How can an antibody grip a surface where charged and polar side chains sit among hydrophobic ones, beside glycine-rich loops that offer little but backbone? This site on a PEP-CTERM sorting domain-containing protein from the Telluria group poses that problem.

Target sequence: MFRTNLVKASVACSILFAAQGAFATTVSCTGVSPAYDISGKVSNTSNCAILSPIDANQNDNSLSTINSGGFFGISNWLFDGKYDNMDSSGGSDTSALFNFTGNNVSGTYIYAGGSPAPQDVMLIFKDGDNTNLVGYLLKMPYGGTYSSPFTDPPFPLNGASTVHNISHISVYYRNGDGSGDSGGGEVPEPATLALLGLGLLGMTKLRRKG

Starting antibody Fv: VH: QVQLQESGPGLVKPSETLSLTCTVSGFSISGKKWHWVRQAPGKGLEWLGVIRHGGNTNYNTPFTSRLTISVDTSKNQFSLKLSSVTAADTAVYYCARFGRASLNHWGQGTLVTVSS VL: EIVLTQSPDFQSVTPKEKVTITCRASQSVDSLLHWYQQKPDQSPKLLIKHISILESGIPSRFSGSGSGTDFTLTINSLEAEDAATYYCQQSYSGPITFGQGTKLEIK

A model of the two together, with the target as the first chain:
């Protein structure tokens, strides 16, 4: 009936979407009909995805939306912070992992975190209309440039020839290995008791710091 | 082993400029985010501001006209200057590093008293 | 600017009891709510980040919960060394703000 094997391959892809949850999936940053490619709007990236459906009323840039979207096959992202109010003076940057510069059209992101860096880091771009999200999976070593991905196509700019401005850029990460000062350092020990004045632990760290 | 240590005069006269330095050891100050927080005696924590890559700063609203935060990468230090001080600026001043969405490294704090 | 309001301001508690401290944000801070402990004459120390993730070296009797605007720090089976002032802090929107603090004393 169909060339049903091709349709069933598409259904197999739909099954993968069902495993990601009920709400949203992502679609490619490249398209053929219409032709578009926004994958290069952020440099030094290994992947790019658009939250589907495009132009939906409910695409909030929140941790729950991001994890429901299953960006890059991951559903346990942590929210680092965001860069917003991006005018001429560098905006408001509450992220810990990056120093952002630039405005709501273009700029830079420079790694500011500890060593080793988190294994999985992505930037999520939101347009000014509360509807569209684009995610970029970053490539180590982290750092590069950005420009607004909100072009038509694939986003409906209602005949406007200009790119939509970025509302904000959010930083998400996954602390996969628990390394170093990034939070792995649970020392299984009575060191907490030692810090409490009896046996100040760790080779008398408090006294040594004196 | 990251350490932050505040230094500067413990006594400042009213109307003068409070000046503090935070010395960072254990890793490079360059490219990171560095904060100042203060605590008046018996009061809570008050965020003052941050300096980021390229010397970009953000200051808490009450301090925008009086506060300057700067960095000296050659000495691995960052600094706070608060002009036109009054007795209300008497506080313990902390330098801190913002990492992993939180202030995870703090200096020991230094008390600055504004008094004649 | 996001205001964080803690409750109570002060609590006198007996060792081994469960202690609950609340923090309410004037608007959503998503998951970017953190808790600090400050003992007398010491610097603040990070206890919990991202609502509920314990910092390395923090005893398991500490826990955090909540979402959006309403958050709770819980100390199960209070120890004497837990006498301190506790602060919530948000990093969702600049300026960074702290709650006014909750002082715990031991009876």
């Amino acid at each position: 009936m169909f060339r049903t094997n091709l349709v069933k391959a598409s259904v197999a892809c739909s099954i993968l979407f069902a495993a990601q949850g009920a709400f949203a999936t992502t679609v490619s940053c490249t398209g053929v009909s219409p032709a578009y490619d926004i994958s290069g709007k952020v440099s030094n990236t290994s992947n790019c995805a658009i939250l589907s459906p495009i132009d939906a009323n409910q695409n909030d840039n929140s941790l729950s939306t991001i994890n429901s979207g299953g960006f890059f096959g991951i559903s346990n992202w942590l929210f680092d912070g965001k860069y917003d109010n991006m005018d001429s003076s560098g905006g408001s940057d509450t992220s810990a992992l990056f120093n952002f510069t630039g405005n709501n059209v273009s700029g830079t992101y420079i790694y500011a975190g500890g060593s080793p860096a988190p294994q999985d880091v992505m930037l999520i771009f939101k347009d000014g209309d509360n509807t569209n999200l684009v995610g970029y999976l970053l490539k180590m070593p982290y750092g590069g440039t950005y420009s607004s991905p909100f072009t038509d196509p694939p986003f409906p700019l209602n005949g406007a020839s200009t790119v939509h401005n970025i509302s904000h850029i959010s930083v998400y990460y996954r602390n996969g290995d628990g390394s170093g000062d990034s939070g792995g350092g649970e020392v299984p020990e009575p060191a907490t008791l030692a810090l409490l004045g009896l046996g100040l632990l760790g080779m008398t760290k408090l006294r040594r710091k004196g | 082993q990251v350490q932050l240590q505040e230094s500067g005069p413990g006594l400042v006269k009213p109307s003068e400029t409070l000046s503090l330095t935070c010395t960072v050891s254990g890793f490079s100050i360059s490219g990171k985010k560095w904060h100042w927080v203060r605590q008046a005696p018996g009061k809570g924590l008050e965020w003052l501001g941050v300096i980021r890559h390229g010397g970009n700063t953000n200051y808490n609203t009450p301090f925008t006209s009086r506060l300057t935060i700067s960095v000296d990468t050659s000495k691995n230090q960052f600094s706070l200057k608060l002009s036109s001080v009054t007795a209300a600026d008497t506080a313990v001043y902390y330098c801190a590093r913002f990492g992993r969405a939180s202030l995870n490294h703090w200096g020991q704090g230094t008390l600055v008293t504004v008094s004649s | 600017e996001i205001v964080l309001t803690q409750s109570p301001d002060f609590q006198s508690v007996t060792p081994k009891e469960k202690v609950t401290i609340t923090c309410r944000a004037s608007q959503s801070v998503d998951s970017l709510l953190h808790w600090y402990q400050q003992k007398p004459d010491q610097s603040p120390k990070l206890l919990i980040k991202h609502i509920s993730i314990l910092e390395s070296g923090i005893p398991s009797r500490f826990s955090g919960s909540g979402s959006g605007t309403d958050f709770t720090l819980t100390i199960n089976s209070l120890e004497a060394e837990d006498a301190a002032t506790y602060y919530c802090q948000q990093s969702y929107s600049g300026p960074i703000t702290f709650g006014q603090g909750t002082k715990l004393e031991i009876k």

All structures and outcomes here are computed predictions, untested by experiment. Numbering is sequential along each chain. Binder residues are marked heavy or light; all others are the target's. Each design is compared with the incumbent, the best so far.

## Design 1

What follows from light L32F in CDR-L1 and light S91Q in CDR-L3?

Result: The predicted effect is strongly negative. In the incumbent, light Leu32 rests against Phe79 and Asp80, and the light Ser91 backbone hydrogen-bonds to Thr94. Both replacements are larger and may crowd this patch, but the variant cannot be placed reliably.

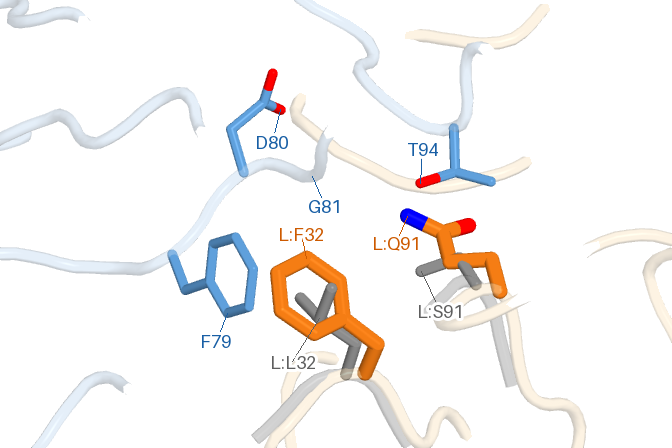
Light L32F and S91Q overlaid on the earlier pose near Phe79, Asp80 and Thr94, with old side chains gray, new ones orange and target residues blue. Here and below, any dashes link polar atoms that lie close in one sampled model; a bond that most other predictions lack is treated as absent in the text.

## Design 2

How do heavy H53L in CDR-H2 and heavy H105K in CDR-H3 fare?

Result: Their predicted effect is positive, making this the incumbent. Heavy Leu53 keeps the histidine's contacts with Asn99 and Ile110, reaches Leu196 and bonds to Asn99 through its own backbone. Heavy Lys105 loses a faint contact with Asp181. Elsewhere, heavy Arg100 gains a hydrogen bond to the Pro116 backbone, while light Tyr92 loses one to Thr94. Neither mutation can take sole credit.

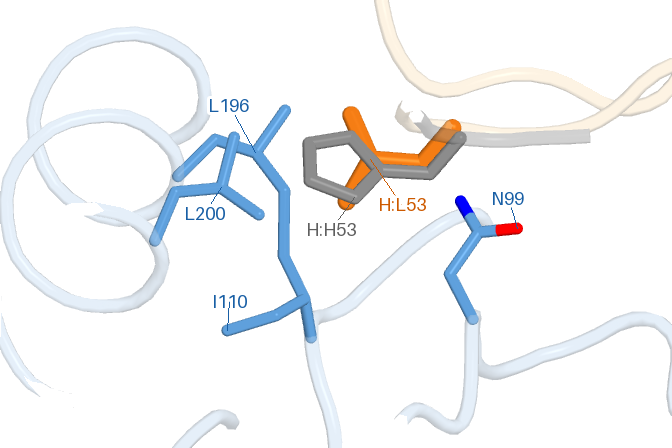
Heavy H53L near Asn99, Ile110 and Leu196, with the old binder overlaid on the new pose.

## Design 3

What happens with heavy G31P in CDR-H1, heavy R97S in CDR-H3 and light S91A?

Result: The predicted effect is negative. Heavy Pro31 retains the backbone bond to Asn99, and light Ala91 still grazes Thr94, but heavy Ser97 loses arginine's slight contact with Ala112 through Gly114. The binder shifts, separating heavy Lys32 from Ala112 and heavy Arg52 from Asp93, and breaking heavy Leu53's bond to Asn99. The cost may therefore be indirect.

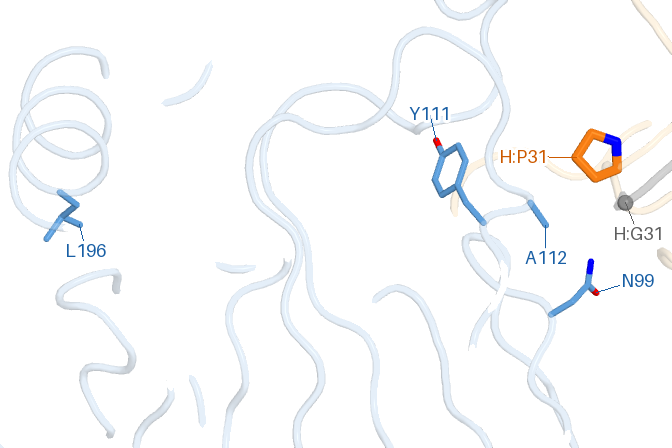
Heavy G31P near Asn99, Tyr111 and Ala112.

## Design 4

What does light S31I in CDR-L1 do alongside light S91D?

Result: The pair has a strongly negative predicted effect. Light Ser31 only brushes Leu63 and Phe79, as light Ser91 does Thr94, yet replacing them leaves no dependable pose. Added bulk or a poorly solvated carboxylate could be responsible.

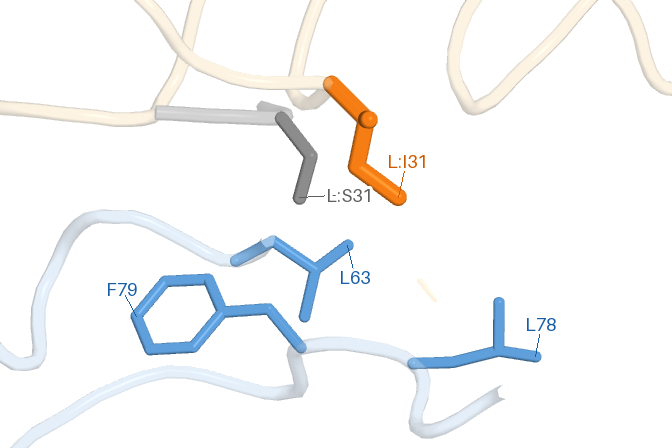
Light S31I near Leu63, Leu78 and Phe79.

## Design 5

How does light G94Y, in CDR-L3, fare alone?

Result: The predicted effect is positive, and the mutation is carried forward. Where glycine scarcely meets Thr94, tyrosine lies against Asp93 and Thr94 and hydrogen-bonds to the Asp93 backbone. Light Tyr92 also gains a bond to Lys82. A ring with a polar tip plausibly suits this loop by covering it while satisfying exposed backbone.

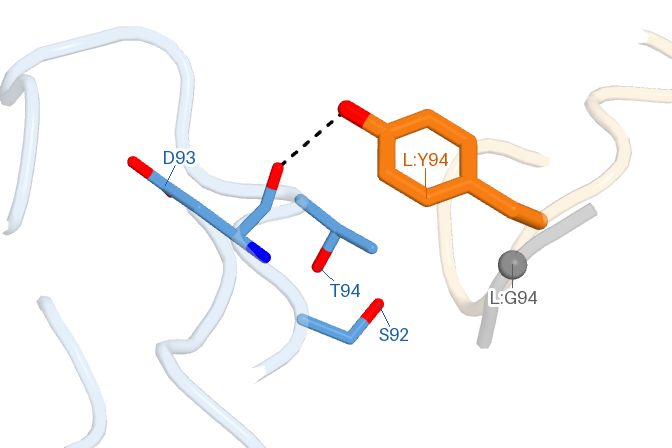
Light G94Y beside Ser92, Asp93 and Thr94.

## Design 6

What if light Y92D and Y94S put small polar residues into CDR-L3?

Result: The predicted effect is large and negative. The incumbent's light Tyr92 covers Phe79 and Lys82, and light Tyr94 covers Asp93 and Thr94, each adding a hydrogen bond. No trustworthy pose emerges without them, probably because short side chains cannot replace that surface.

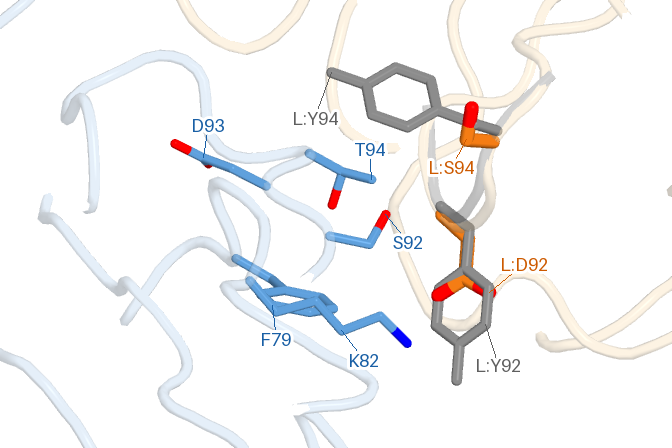
Light Y92D and Y94S overlaid on the earlier pose near Phe79, Lys82, Asp93 and Thr94.

## Design 7

What comes of heavy I29V in CDR-H1, heavy G99V in CDR-H3 and light I96F in CDR-L3?

Result: A positive predicted effect makes this the new incumbent. Heavy Val99 settles against Gly113, whereas glycine only grazes Ala96. Light Phe96 reaches Thr94, which isoleucine does not, and heavy position 29 stays out of steady contact. The pose moves, and heavy Lys32 leaves Ala112. Added packing is a likely explanation, though no mutation is isolated.

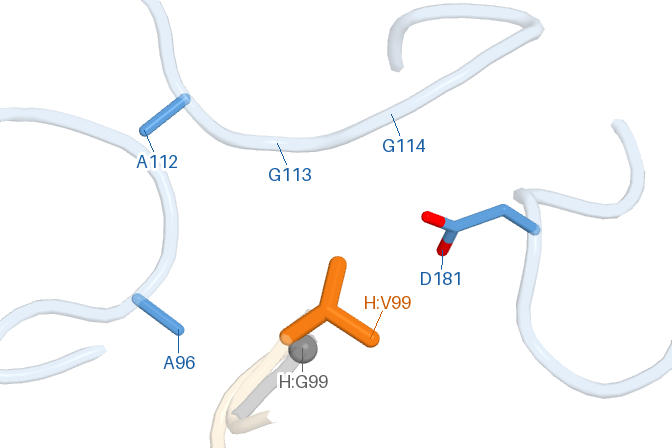
Heavy G99V near Ala96 and Gly113, with the old binder overlaid on the new pose.

## Design 8

How do heavy V99H, light I53L in CDR-L2 and light Y94H compare?

Result: The predicted effect is neutral, so the incumbent stays. Heavy His99 loosens the contact with Gly113, while light Leu53 preserves that with Leu78. Light His94 keeps Thr94 but trades Asp93 for a hydrogen bond to Ser92. New contacts from heavy Arg100 to Leu97 and the Gly113 backbone may offset the losses.

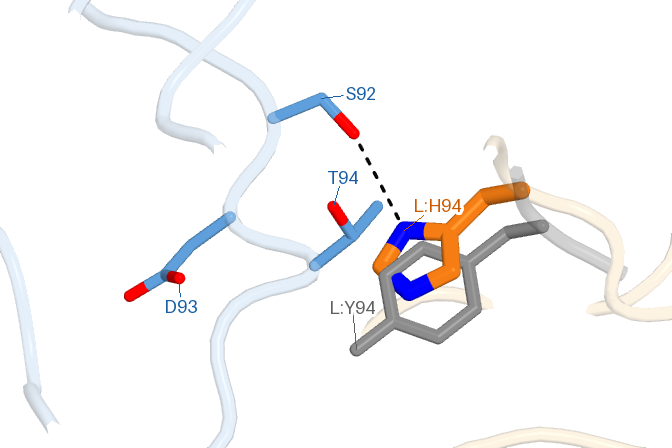
Light Y94H beside Ser92, Asp93 and Thr94.

## Design 9

What happens when heavy R100K in CDR-H3 joins light Y92F and Y94R?

Result: Together their predicted effect is strongly negative. Heavy Arg100 bonds to the Pro116 backbone, lies along Pro118 and Tyr173, and pairs with Asp177; lysine makes only glancing contacts in a shifted pose. Light Phe92 keeps Phe79 but, lacking the hydroxyl, loses the Lys82 bond. Light Arg94 retains the Asp93 backbone bond and Thr94 packing. The lost polar interactions may add up.

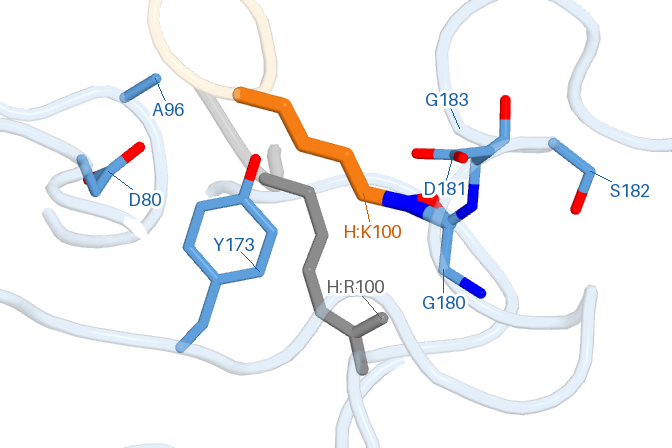
Heavy R100K near Asp80, Ala96 and Tyr173.

## Design 10

What do heavy R100F and N104Q, both in CDR-H3, do?

Result: Their predicted effect is neutral, and neither is kept. The binder repositions, and heavy Phe100 exchanges arginine's polar bonds for broader packing across Leu97, Gly114, Pro118, Tyr173 and Gly178. Heavy position 104, previously marginal, now bonds to the Gly178 backbone, as heavy Arg97 does to that of Gly113. The Asp177 salt bridge thus appears replaceable.

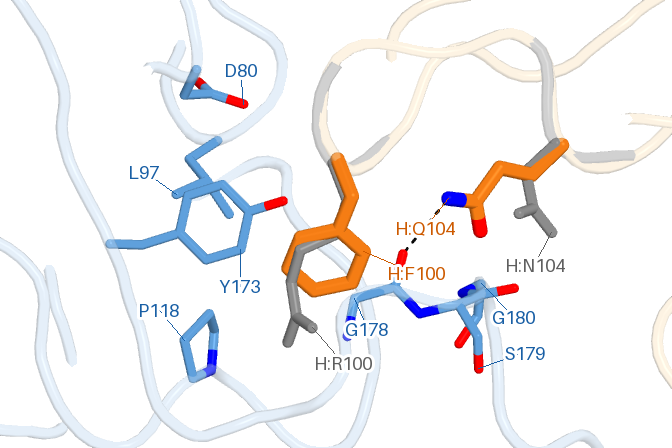
Heavy R100F and N104Q near Leu97, Pro118, Tyr173 and Gly178, with the old binder overlaid on the new pose.

## Design 11

How does heavy N58I in CDR-H2 fare with light Y92I?

Result: The predicted effect is negative. Heavy position 58 skims Ser92 either way. Light Ile92 cannot reproduce tyrosine's bond to Lys82 and hardly reaches Phe79. As the pose shifts, heavy Lys33 loses a bond to Ser95 and heavy Arg52 leaves Asp93. Losing the ring may unsettle both chains, though it is not tested separately.

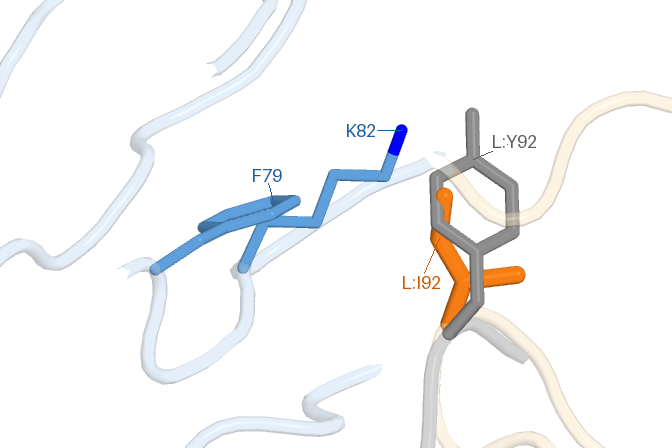
Light Y92I beside Phe79 and Lys82.

## Design 12

What does heavy R52E, in CDR-H2, do alone?

Result: This mutation has a negative predicted effect. Arginine rests against Asp93, whereas glutamate brings a like charge close to it, making repulsion the likely cause. Heavy Val99 also loses its packing against Gly113.

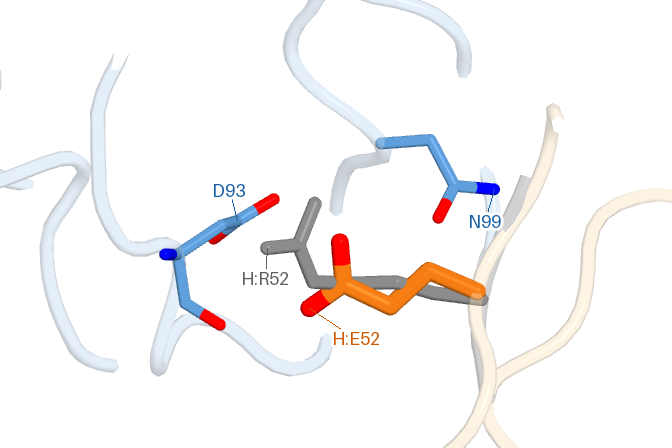
Heavy R52E near Asp93 and Asn99, with the old binder overlaid on the new pose.

## Design 13

What if heavy R97L and R100F replace two CDR-H3 arginines?

Result: The predicted effect is neutral, leaving the incumbent in place. Heavy Leu97 drops faint contacts with Ala112 and Gly114, and heavy Phe100 swaps arginine's network for packing against Gly114. In the altered pose, heavy Ala101 and light His50 stop packing against Asp80 and Leu78, respectively. New bonds from heavy Lys32 to the Ala112 and Gly113 backbones may compensate.

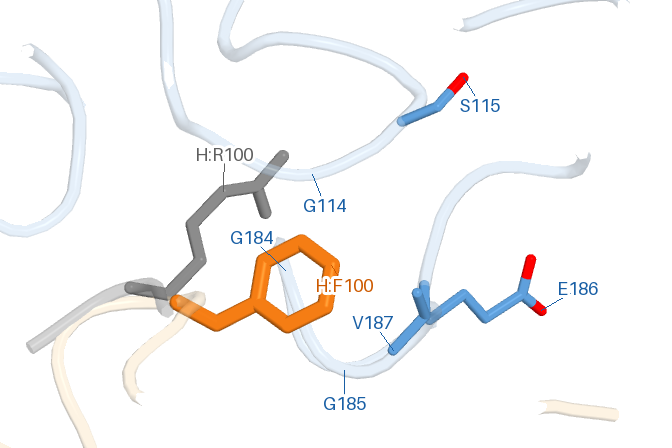
Heavy R100F near Gly114 and Ser115, with the old binder overlaid on the new pose.

## Design 14

What follows from heavy R52Q with light D30S in CDR-L1?

Result: Here the predicted effect is negative. Heavy Gln52 makes only passing contact with Asp93 and Asn99. Light Ser30 stays against Phe79 but moves its hydrogen bond from the backbone of Leu63 to that of Asn61. Losing arginine beside Asp93 fits Design 12, although either mutation could contribute.

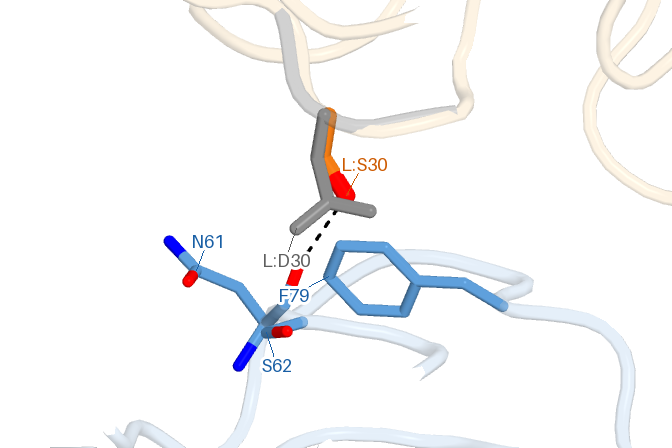
Light D30S near Asn61, Ser62 and Phe79, with the old binder overlaid on the new pose.

## Design 15

How does heavy L53D fare alone?

Result: Its predicted effect is neutral, and leucine stays. In a shifted pose, aspartate still lies against Asn99 but loses the backbone bond and the Ile110 contact. The contacts do not explain this tolerance, which suggests that a hydrophobic side chain is optional here.

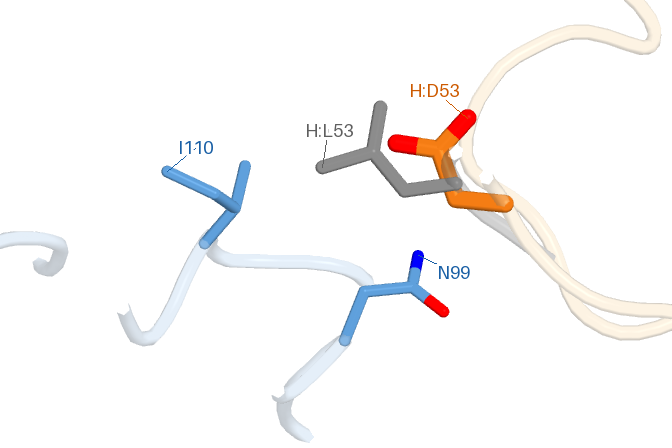
Heavy L53D beside Asn99 and Ile110.

## What the predictions favor

Design 7 is the overall best, with a strongly positive predicted effect relative to the start. It carries heavy I29V, H53L, G99V and H105K, with light G94Y and I96F.

Its sequence: VH: QVQLQESGPGLVKPSETLSLTCTVSGFSVSGKKWHWVRQAPGKGLEWLGVIRLGGNTNYNTPFTSRLTISVDTSKNQFSLKLSSVTAADTAVYYCARFVRASLNKWGQGTLVTVSS VL: EIVLTQSPDFQSVTPKEKVTITCRASQSVDSLLHWYQQKPDQSPKLLIKHISILESGIPSRFSGSGSGTDFTLTINSLEAEDAATYYCQQSYSYPFTFGQGTKLEIK

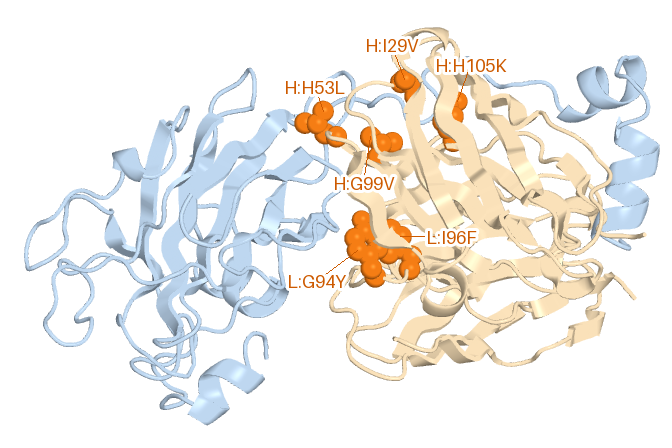
The whole final complex, with the target pale blue, the binder pale orange and side chains that differ from the start as orange spheres.

The predictions favor an aromatic CDR-L3: light Tyr92 against Phe79 and Lys82, a hydrogen-bonding ring at light position 94, and possibly light Phe96 against Thr94. They also favor positive charge beside Asp93, supplied by heavy Arg52 and by heavy Lys33, which is never varied. Light Leu32, His50 and Ile53 cover the hydrophobic Leu78 and Phe79 patch.

Other positions appear more tolerant. Heavy position 53 accepts leucine or aspartate and, alongside other mutations, heavy position 99 accepts valine or histidine and heavy position 100 arginine or phenylalanine.

The predictions argue against an acid at heavy position 52. They also discourage replacing light Ser91 or light Tyr92: every design that does so has a negative predicted effect, although each carries other mutations too.